Side-chain edits in a minibinder against a polyphosphate kinase-2-related protein

The starting design is a 75-residue minibinder that lays a strand along a sheet edge of its target, a polyphosphate kinase-2-related domain-containing protein from Gammaproteobacteria. All structures and outcomes here are computed, so each change in binding is predicted rather than measured.

Target sequence: MHLCVEFRGIKLLKYYLDISKEEQIKRLADRKHDPLKQWKISPIDSVAVKQWKAYSDARDAMLTRTHTAIAPWHIVRTDNKHLGRLNLMRDILRRLHYAGKKDKNVRPDLNIVFEFTPDCIPHQRLS

Starting binder sequence: MKLTYNEAIALMLKFIREHPDEFYNDPLPPGAPPKRYTVKLKAREDGKITVFTLIAEFLADPNTITIKIEEREEQ

The predicted pose of the binder on its target:
Amino acid sequence: MHLCVEFRGIKLLKYYLDISKEEQIKRLADRKHDPLKQWKISPIDSVAVKQWKAYSDARDAMLTRTHTAIAPWHIVRTDNKHLGRLNLMRDILRRLHYAGKKDKNVRPDLNIVFEFTPDCIPHQRLS
Amino acid sequence: MKLTYNEAIALMLKFIREHPDEFYNDPLPPGAPPKRYTVKLKAREDGKITVFTLIAEFLADPNTITIKIEEREEQ
Repeated sequence: MHLCVEFRGIKLLKYYLDISKEEQIKRLADRKHDPLKQWKISPIDSVAVKQWKAYSDARDAMLTRTHTAIAPWHIVRTDNKHLGRLNLMRDILRRLHYAGKKDKNVRPDLNIVFEFTPDCIPHQRLS
Repeated sequence: MKLTYNEAIALMLKFIREHPDEFYNDPLPPGAPPKRYTVKLKAREDGKITVFTLIAEFLADPNTITIKIEEREEQ
């Protein structure tokens, strides 16, 4: 009898990391003035600030085209990186099925992590 | 997919410990290929070994994270 590996399941979660224009400007300025952070400056960060509307339009088109019922996008507001990380982890755990889960321990702040809907764009819930 | 509480927490803690800043909003250079990080957890139950694999993929344009968790049984 041959040994085999049996594949039993897949869970796919998609997260877009959203940052306000104001916070992007602050992070770019901080990187320019701190020698220990200058390695973090990227050309796309500078273009995103100067071309914010075009970047935002492209983002909105991407989210709309690729959002599906079986593979939905989730938005994570990351202006506060610690809170963004914490609530991202809670959202991942909330969406897994496991024994001993207590919903209050895995409830994310829904102002920080929420599902993308087409209504997000006209209601300006994205930055 | 069904995990025990300890398996779910261990998988997430292992990923955080190994990749502390990659979960959100750190930039990739323009044109960079996707970055992928893989974390595995083996769990034994009733003589069976189940392998949980977390794969995180970071894209630069736009800034996204995709989390895929796979479950496989070893003989």

The binder's third strand and the loop entering it, from Asn63 to Glu73, form backbone hydrogen bonds with the target between Leu17 and Glu6. The binder's first helix covers a hydrophobic patch made of the target's Met89, Ile92, Leu93 and Tyr98, and a loop brings binder Asp26 into a salt bridge with target Lys81. Each step edits the working design, the best so far, and is compared with it.

The first step combines Ile69Asp, Glu73Lys and Gln75Met, and the modelled interaction gets much weaker. No reliable pose emerges. Binder Ile69 had rested against target Leu96 while its backbone paired with target Lys11, so a carboxylate in that greasy spot is a plausible cause. Any benefit from removing the like charge between binder Glu73 and target Glu6 is hidden, as is the effect of changing the binder's peripheral Gln75.

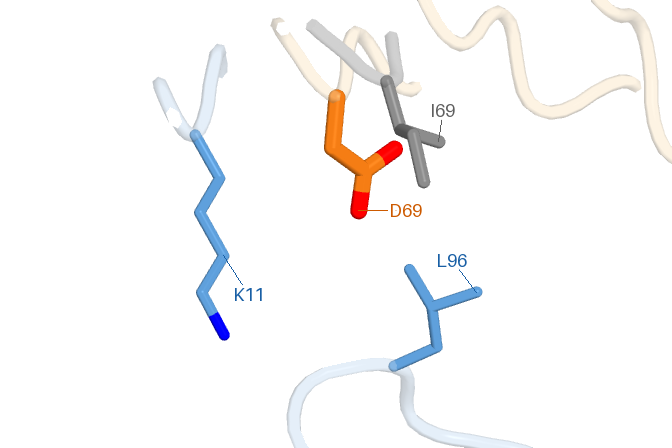
Ile69Asp beside target Lys11 and Leu96, with the old side chain gray, the new one orange and the target's residues blue. Each close-up shows one of several predicted models, with close polar atoms joined by dashes; the text follows the consensus of the predictions, so the two can differ.

With Leu3Tyr, Ile16Leu and Tyr24Ser, predicted binding stays about level, and the working design is unchanged. Binder Tyr3 keeps the contact with target Leu96 but loses the backbone hydrogen bond to target Ala99. Binder Leu16 meets target Met89 as isoleucine did. Binder Ser24 gives up the tyrosine's contact with target Arg85 and only grazes target Lys81, which suggests that the ring contributes little in this pose.

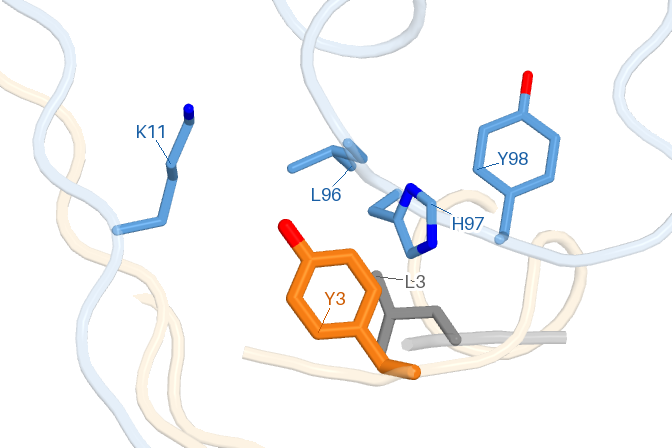
Leu3Tyr with target Lys11, Leu96, His97 and Tyr98.

Leu3Phe together with Tyr5Trp is disfavored by the calculation. Binder Trp5 reaches target Leu96 and Tyr98 and hydrogen-bonds to the latter, but Phe3 slips off Leu96, and neither position keeps its backbone bond to target Ala99. Farther away, binder Asp26 loses target Lys81, and binder Pro62 loses target Tyr16 and Met62. The larger rings may gain local contact at the expense of the overall fit.

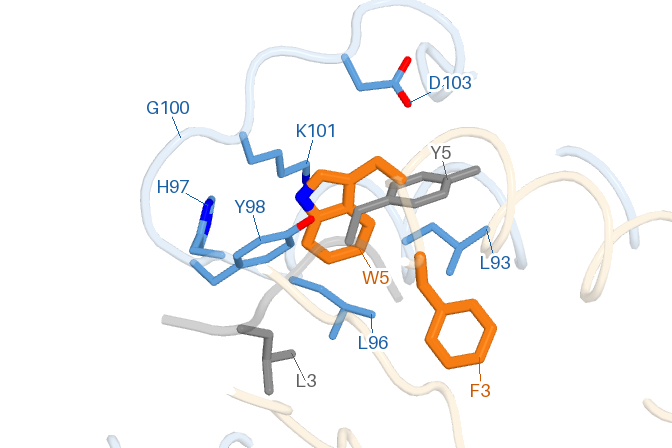
Tyr5Trp and Leu3Phe near target Leu93, Leu96, His97, Tyr98 and Lys101.

Phe23Asn and Glu71Ala make no appreciable difference to the modelled interaction and are not kept. Binder Phe23 had leaned on target Leu88 and Met89, whereas asparagine finds no lasting partner. Binder Ala71 loses the side-chain contact and backbone bond with target Arg8 but still pairs with target Gly9. Both original side chains appear dispensable here.

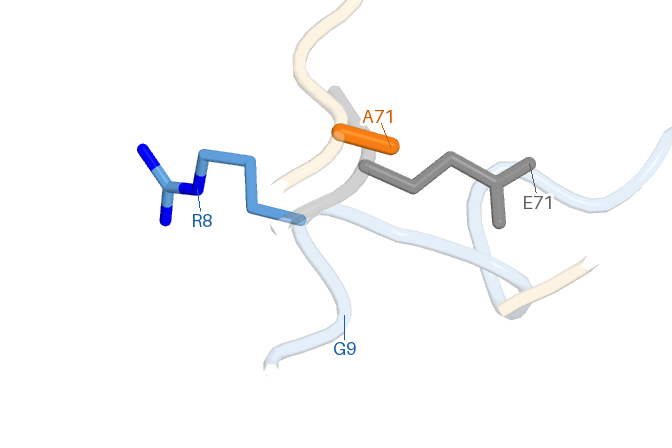
Glu71Ala beside target Arg8 and Gly9.

The calculation strongly disfavors the next pair, Ile65Gln and Glu73Asp. The binder no longer settles into a dependable pose. Its Ile65 had touched target Leu17 and paired through the backbone with target Tyr15, and a polar amide probably suits that hydrophobic setting poorly. Binder Asp73 shortens the side chain that lay against target Arg8 while keeping the negative charge, so it may contribute too.

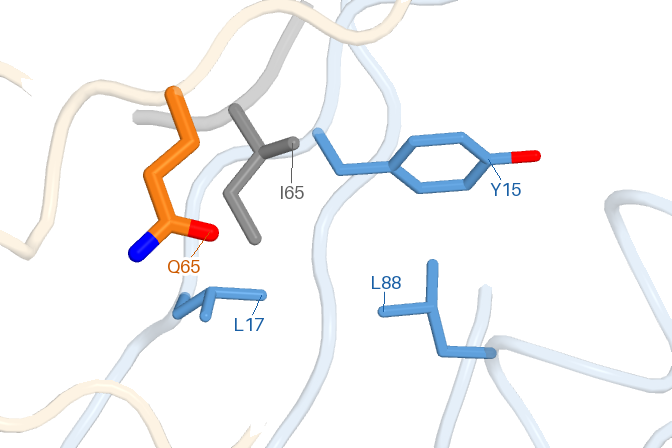
Ile65Gln among target Tyr15, Leu17 and Leu88.

Leu3Gln, Ile69Asp and Glu70Leu weaken the modelled interaction sharply. Again the placement is uncertain. The edits make polar both binder side chains that had covered target Leu96, and replace the glutamate beside target Phe7. Asp69 has now fared badly with different companions, which strengthens the suspicion against it without isolating it.

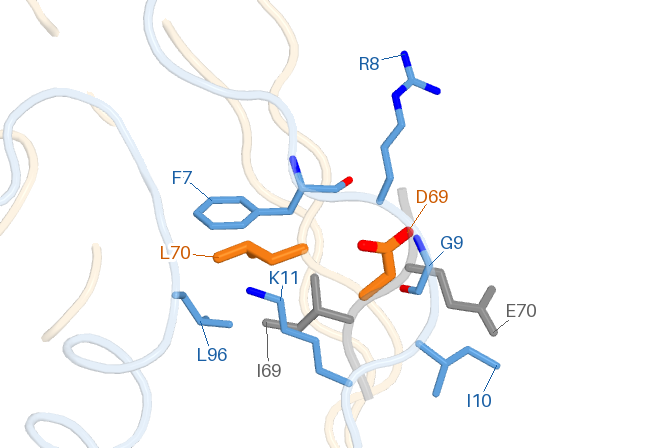
Ile69Asp and Glu70Leu alongside target Phe7 through Lys11 and Leu96.

Met1Val with Lys68Gln is neither favored nor disfavored, so the starting sequence remains the working design. Binder Val1 makes contact with target Ile10, which methionine only brushed. Binder Gln68 largely lets go of target Ile10 and Leu12, where the lysine had lain. These changes may be minor, or they may cancel.

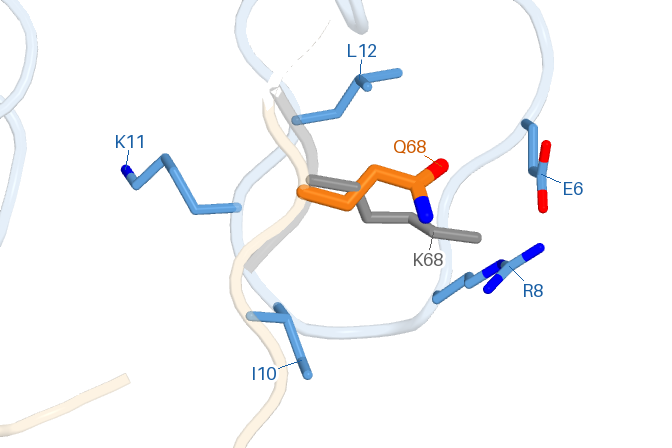
Lys68Gln with target Glu6, Arg8, Ile10, Lys11 and Leu12.

After Met1Ile, Ala8Met and Ile69Val, the modelled interaction is weaker. The pose is too uncertain to read new contacts from. Valine offers less carbon to target Leu96, and methionine adds bulk where binder Ala8 sat against target Tyr98. Either could disturb the fit, whereas binder Met1 had little contact to lose.

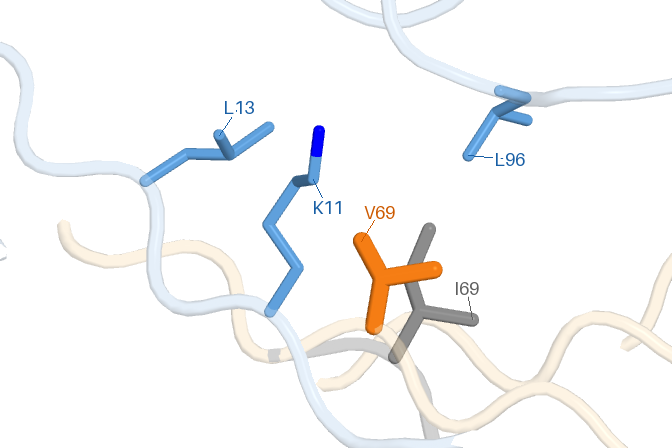
Ile69Val near target Lys11, Leu13 and Leu96.

Ala8Met paired with Tyr24Asp also comes out weaker in the model. Binder Met8 spreads over target Leu93, Leu96 and Tyr98, but binder Leu3 loses Leu96 and binder Met12 loses Leu93, as though the methionine displaces its neighbors. Binder Asp24 trades the contact with target Arg85 for a salt bridge to target Lys81, and binder Asp26 gains one to target Arg27. The added charge pairs do not rescue the combination.

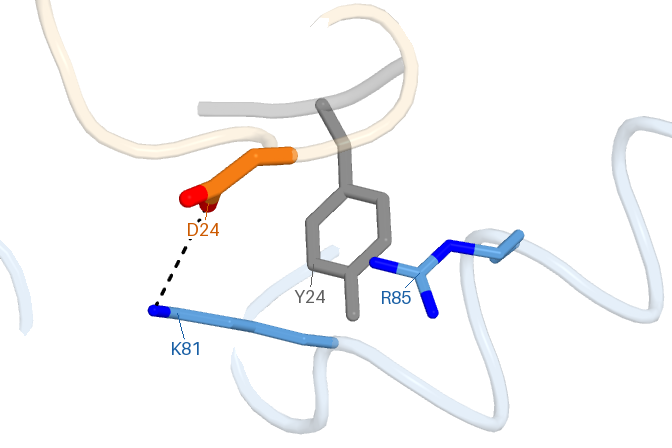
Tyr24Asp with target Lys81 and Arg85, the old binder laid onto the new pose.

Asp26Glu and Ile65Leu strengthen the modelled interaction, and both enter the working design. The longer binder Glu26 keeps the salt bridge to target Lys81, adds one to target Arg31 and lies against target Arg27. Binder Leu65 retains the backbone bond to target Tyr15 while its side chain moves from target Leu17 to Leu88. Binder Pro62 also picks up target Arg59. Better reach into the basic patch and a better hydrophobic fit are both reasonable explanations.

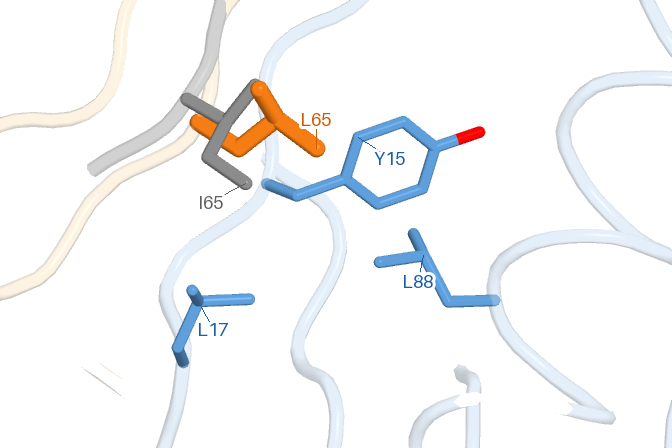
Ile65Leu among target Tyr15, Leu17 and Leu88.

Lys2Asn, Glu26Asp and Asn63Ala are strongly favored by the calculation, and all are carried forward with Leu65. Binder Asn2 drops the lysine's contact with target His97, and Ala63 keeps the backbone bond to target Leu17. Binder Asp26, restored to its original identity, now bridges target Lys81 and Arg85 in place of Lys81 and Arg31. The pose shifts as well. Binder Leu3 loses its backbone bonds to target His97 and Tyr98, and binder Tyr5 leaves Tyr98. Binder Ile9 takes over that ring, while binder Leu13 gains both it and target Leu96. This reseating of the helix may explain the gain, though no single edit can be credited.

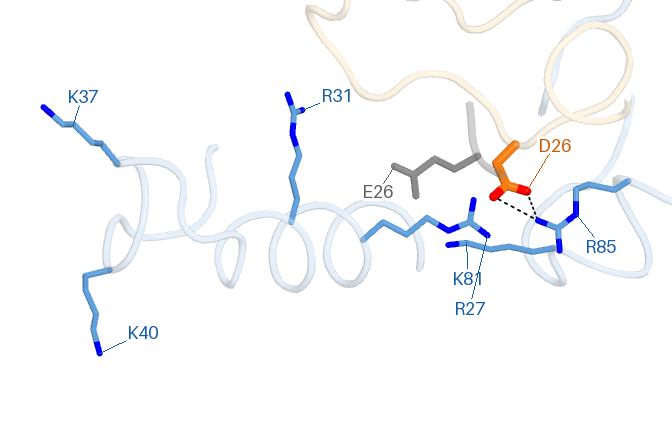
Glu26Asp with target Arg27, Arg31, Lys37, Lys40, Lys81 and Arg85.

A step introducing Ile9Leu, Lys68Leu and Glu71Leu makes the modelled interaction far weaker. The strand looks intact, with binder Leu68 still on target Ile10 and Leu12, and binder Leu71 keeping its backbone bonds and touching target Arg8. Binder Leu9, however, leaves target Tyr98 and scarcely reaches target Leu93, which binder Ile16 and Arg17 also lose. The helix may depend on isoleucine's particular shape at position 9.

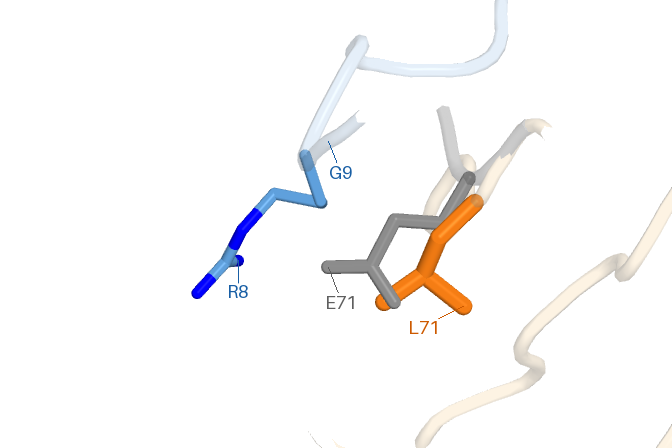
Glu71Leu beside target Arg8 and Gly9.

Asn25Thr, Pro30Val and Lys68Gln are heavily disfavored in the prediction. Binder Thr25 meets target Lys81, and Val30 moves from the proline's site on target Gln24 and Leu28 to target Ile44, Ala48 and Tyr55, with a backbone hydrogen bond to Asp45. Binder Asp26 loses target Arg85 and gains Arg27, while binder Ile16 and Arg17 come off target Leu93. Binder Gln68 keeps only target Ile10, but that edit was tolerated in an earlier combination, so the rearranged loop is the likelier cause.

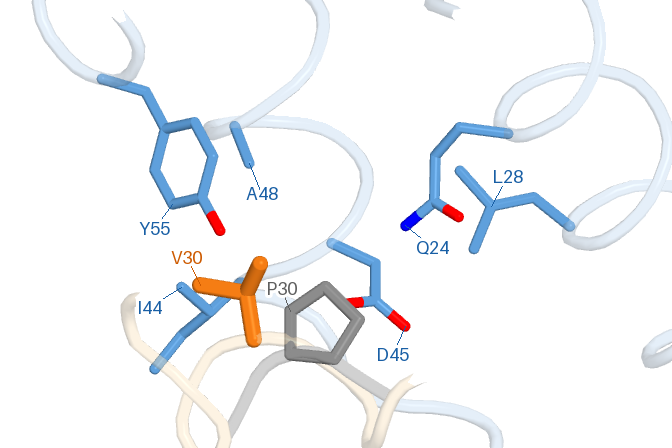
Pro30Val with target Gln24, Leu28, Ile44, Asp45, Ala48 and Tyr55.

Predicted binding falls steeply with Leu65Arg, Glu70Val and Glu73Gln. No trustworthy pose remains. Binder Leu65 had nestled against target Tyr15 and Leu88, an unpromising place for a charged guanidinium group. The edits also replace binder Glu70 beside target Ile10 and neutralize binder Glu73 near target Glu6, and their shares cannot be separated.

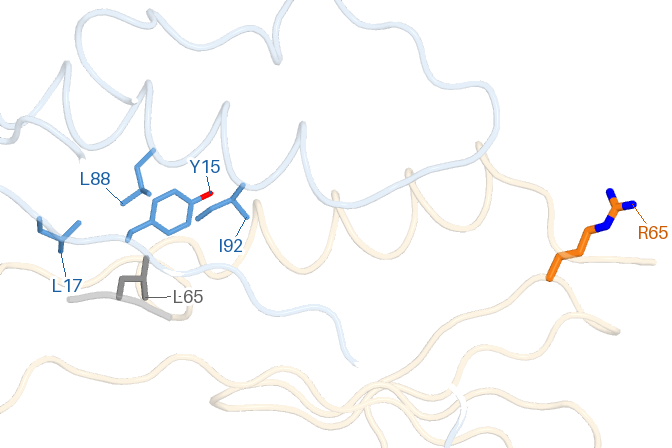
Leu65Arg with target Tyr15, Leu17, Leu88 and Ile92, the variant laid onto the earlier design's pose.

Ile16Pro and Leu65Ala leave the modelled interaction much weaker. Binder Pro16 loses target Ile92 and Leu93 and only skims Met89, and proline is liable to disrupt a helix. Binder Ala65 keeps its backbone bond to target Tyr15 but loses the side-chain contacts with Tyr15 and Leu88. The pose shifts, with binder Tyr5 and Ala8 returning to target Tyr98 in place of binder Ile9 and Leu13.

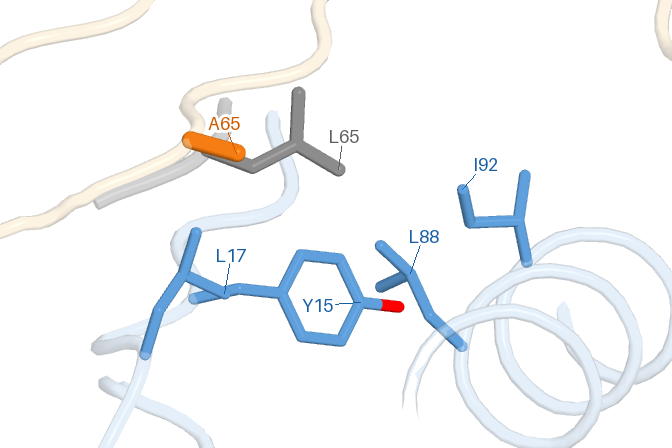
Leu65Ala among target Tyr15, Leu17, Leu88 and Ile92.

Leu13Lys, Ile69Leu and Glu74Asp are disfavored by the calculation. Binder Leu13 had covered target Leu93, Leu96 and Tyr98, whereas lysine holds none of them, and binder Ile9 loses Tyr98 too. Binder Leu69 preserves the contacts with target Lys11 and Leu96, and neither acid at binder position 74 engages the target. The charge introduced on the helix's hydrophobic face is the most likely cause.

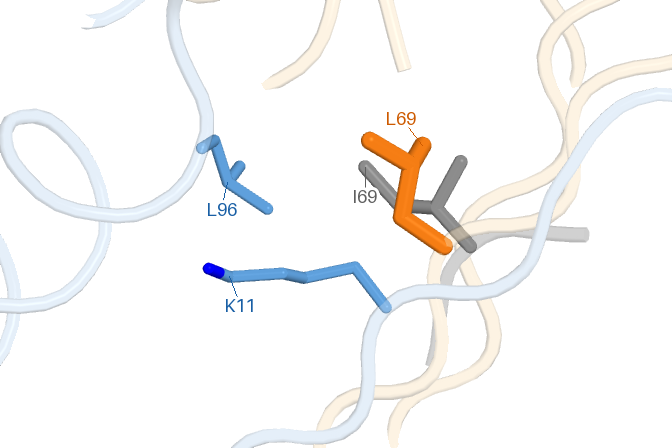
Ile69Leu beside target Lys11 and Leu96.

The best design overall is therefore the working design, which differs from the start by Lys2Asn, Asn63Ala and Ile65Leu. Its predicted interaction is far stronger than the starting one, and its interface is modelled with confidence.

Final binder sequence: MNLTYNEAIALMLKFIREHPDEFYNDPLPPGAPPKRYTVKLKAREDGKITVFTLIAEFLADPATLTIKIEEREEQ

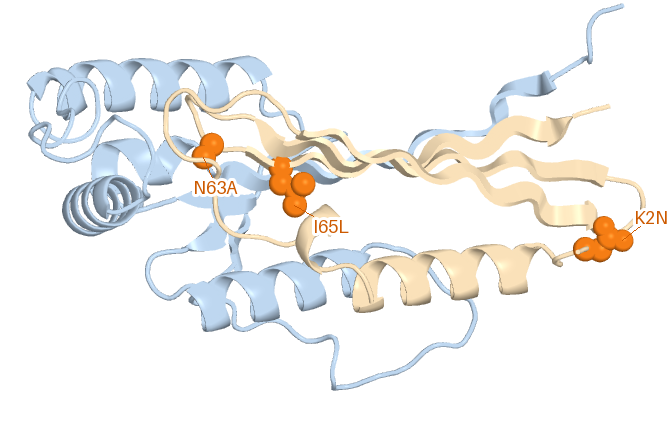
The whole final complex, target pale blue and binder pale orange, with the side chains that differ from the start as orange spheres.

The predictions favor a binder that pairs its backbone with the target's edge from Glu6 to Leu17 and covers the adjoining hydrophobic surface. On the binder's strand, that means leucine at 65 against target Tyr15 and Leu88, isoleucine at 67 against target Leu13 and Ile92, and isoleucine at 69 against target Leu96. On its helix, Ile9, Leu13 and Ile16 cover the target's Ile92, Leu93, Leu96 and Tyr98. In its loop, the predictions favor an acid at 26, facing target Lys81 and Arg85, with Pro30 retained. Asn2 and Ala63 belong to the best combination, though their separate roles are unresolved.

Because edits came in groups, the cautions are inferences. The calculations argue against polar or charged side chains at binder positions 13, 65 and 69, smaller ones at 65 and 69, proline at 16, leucine at 9 and extra bulk at 8. Every combination altering binder Glu73 lost its pose, but each also put a polar residue at 65 or 69, so that position remains open. New contacts or salt bridges are not favored when they come at the cost of the helix's seat on the hydrophobic patch.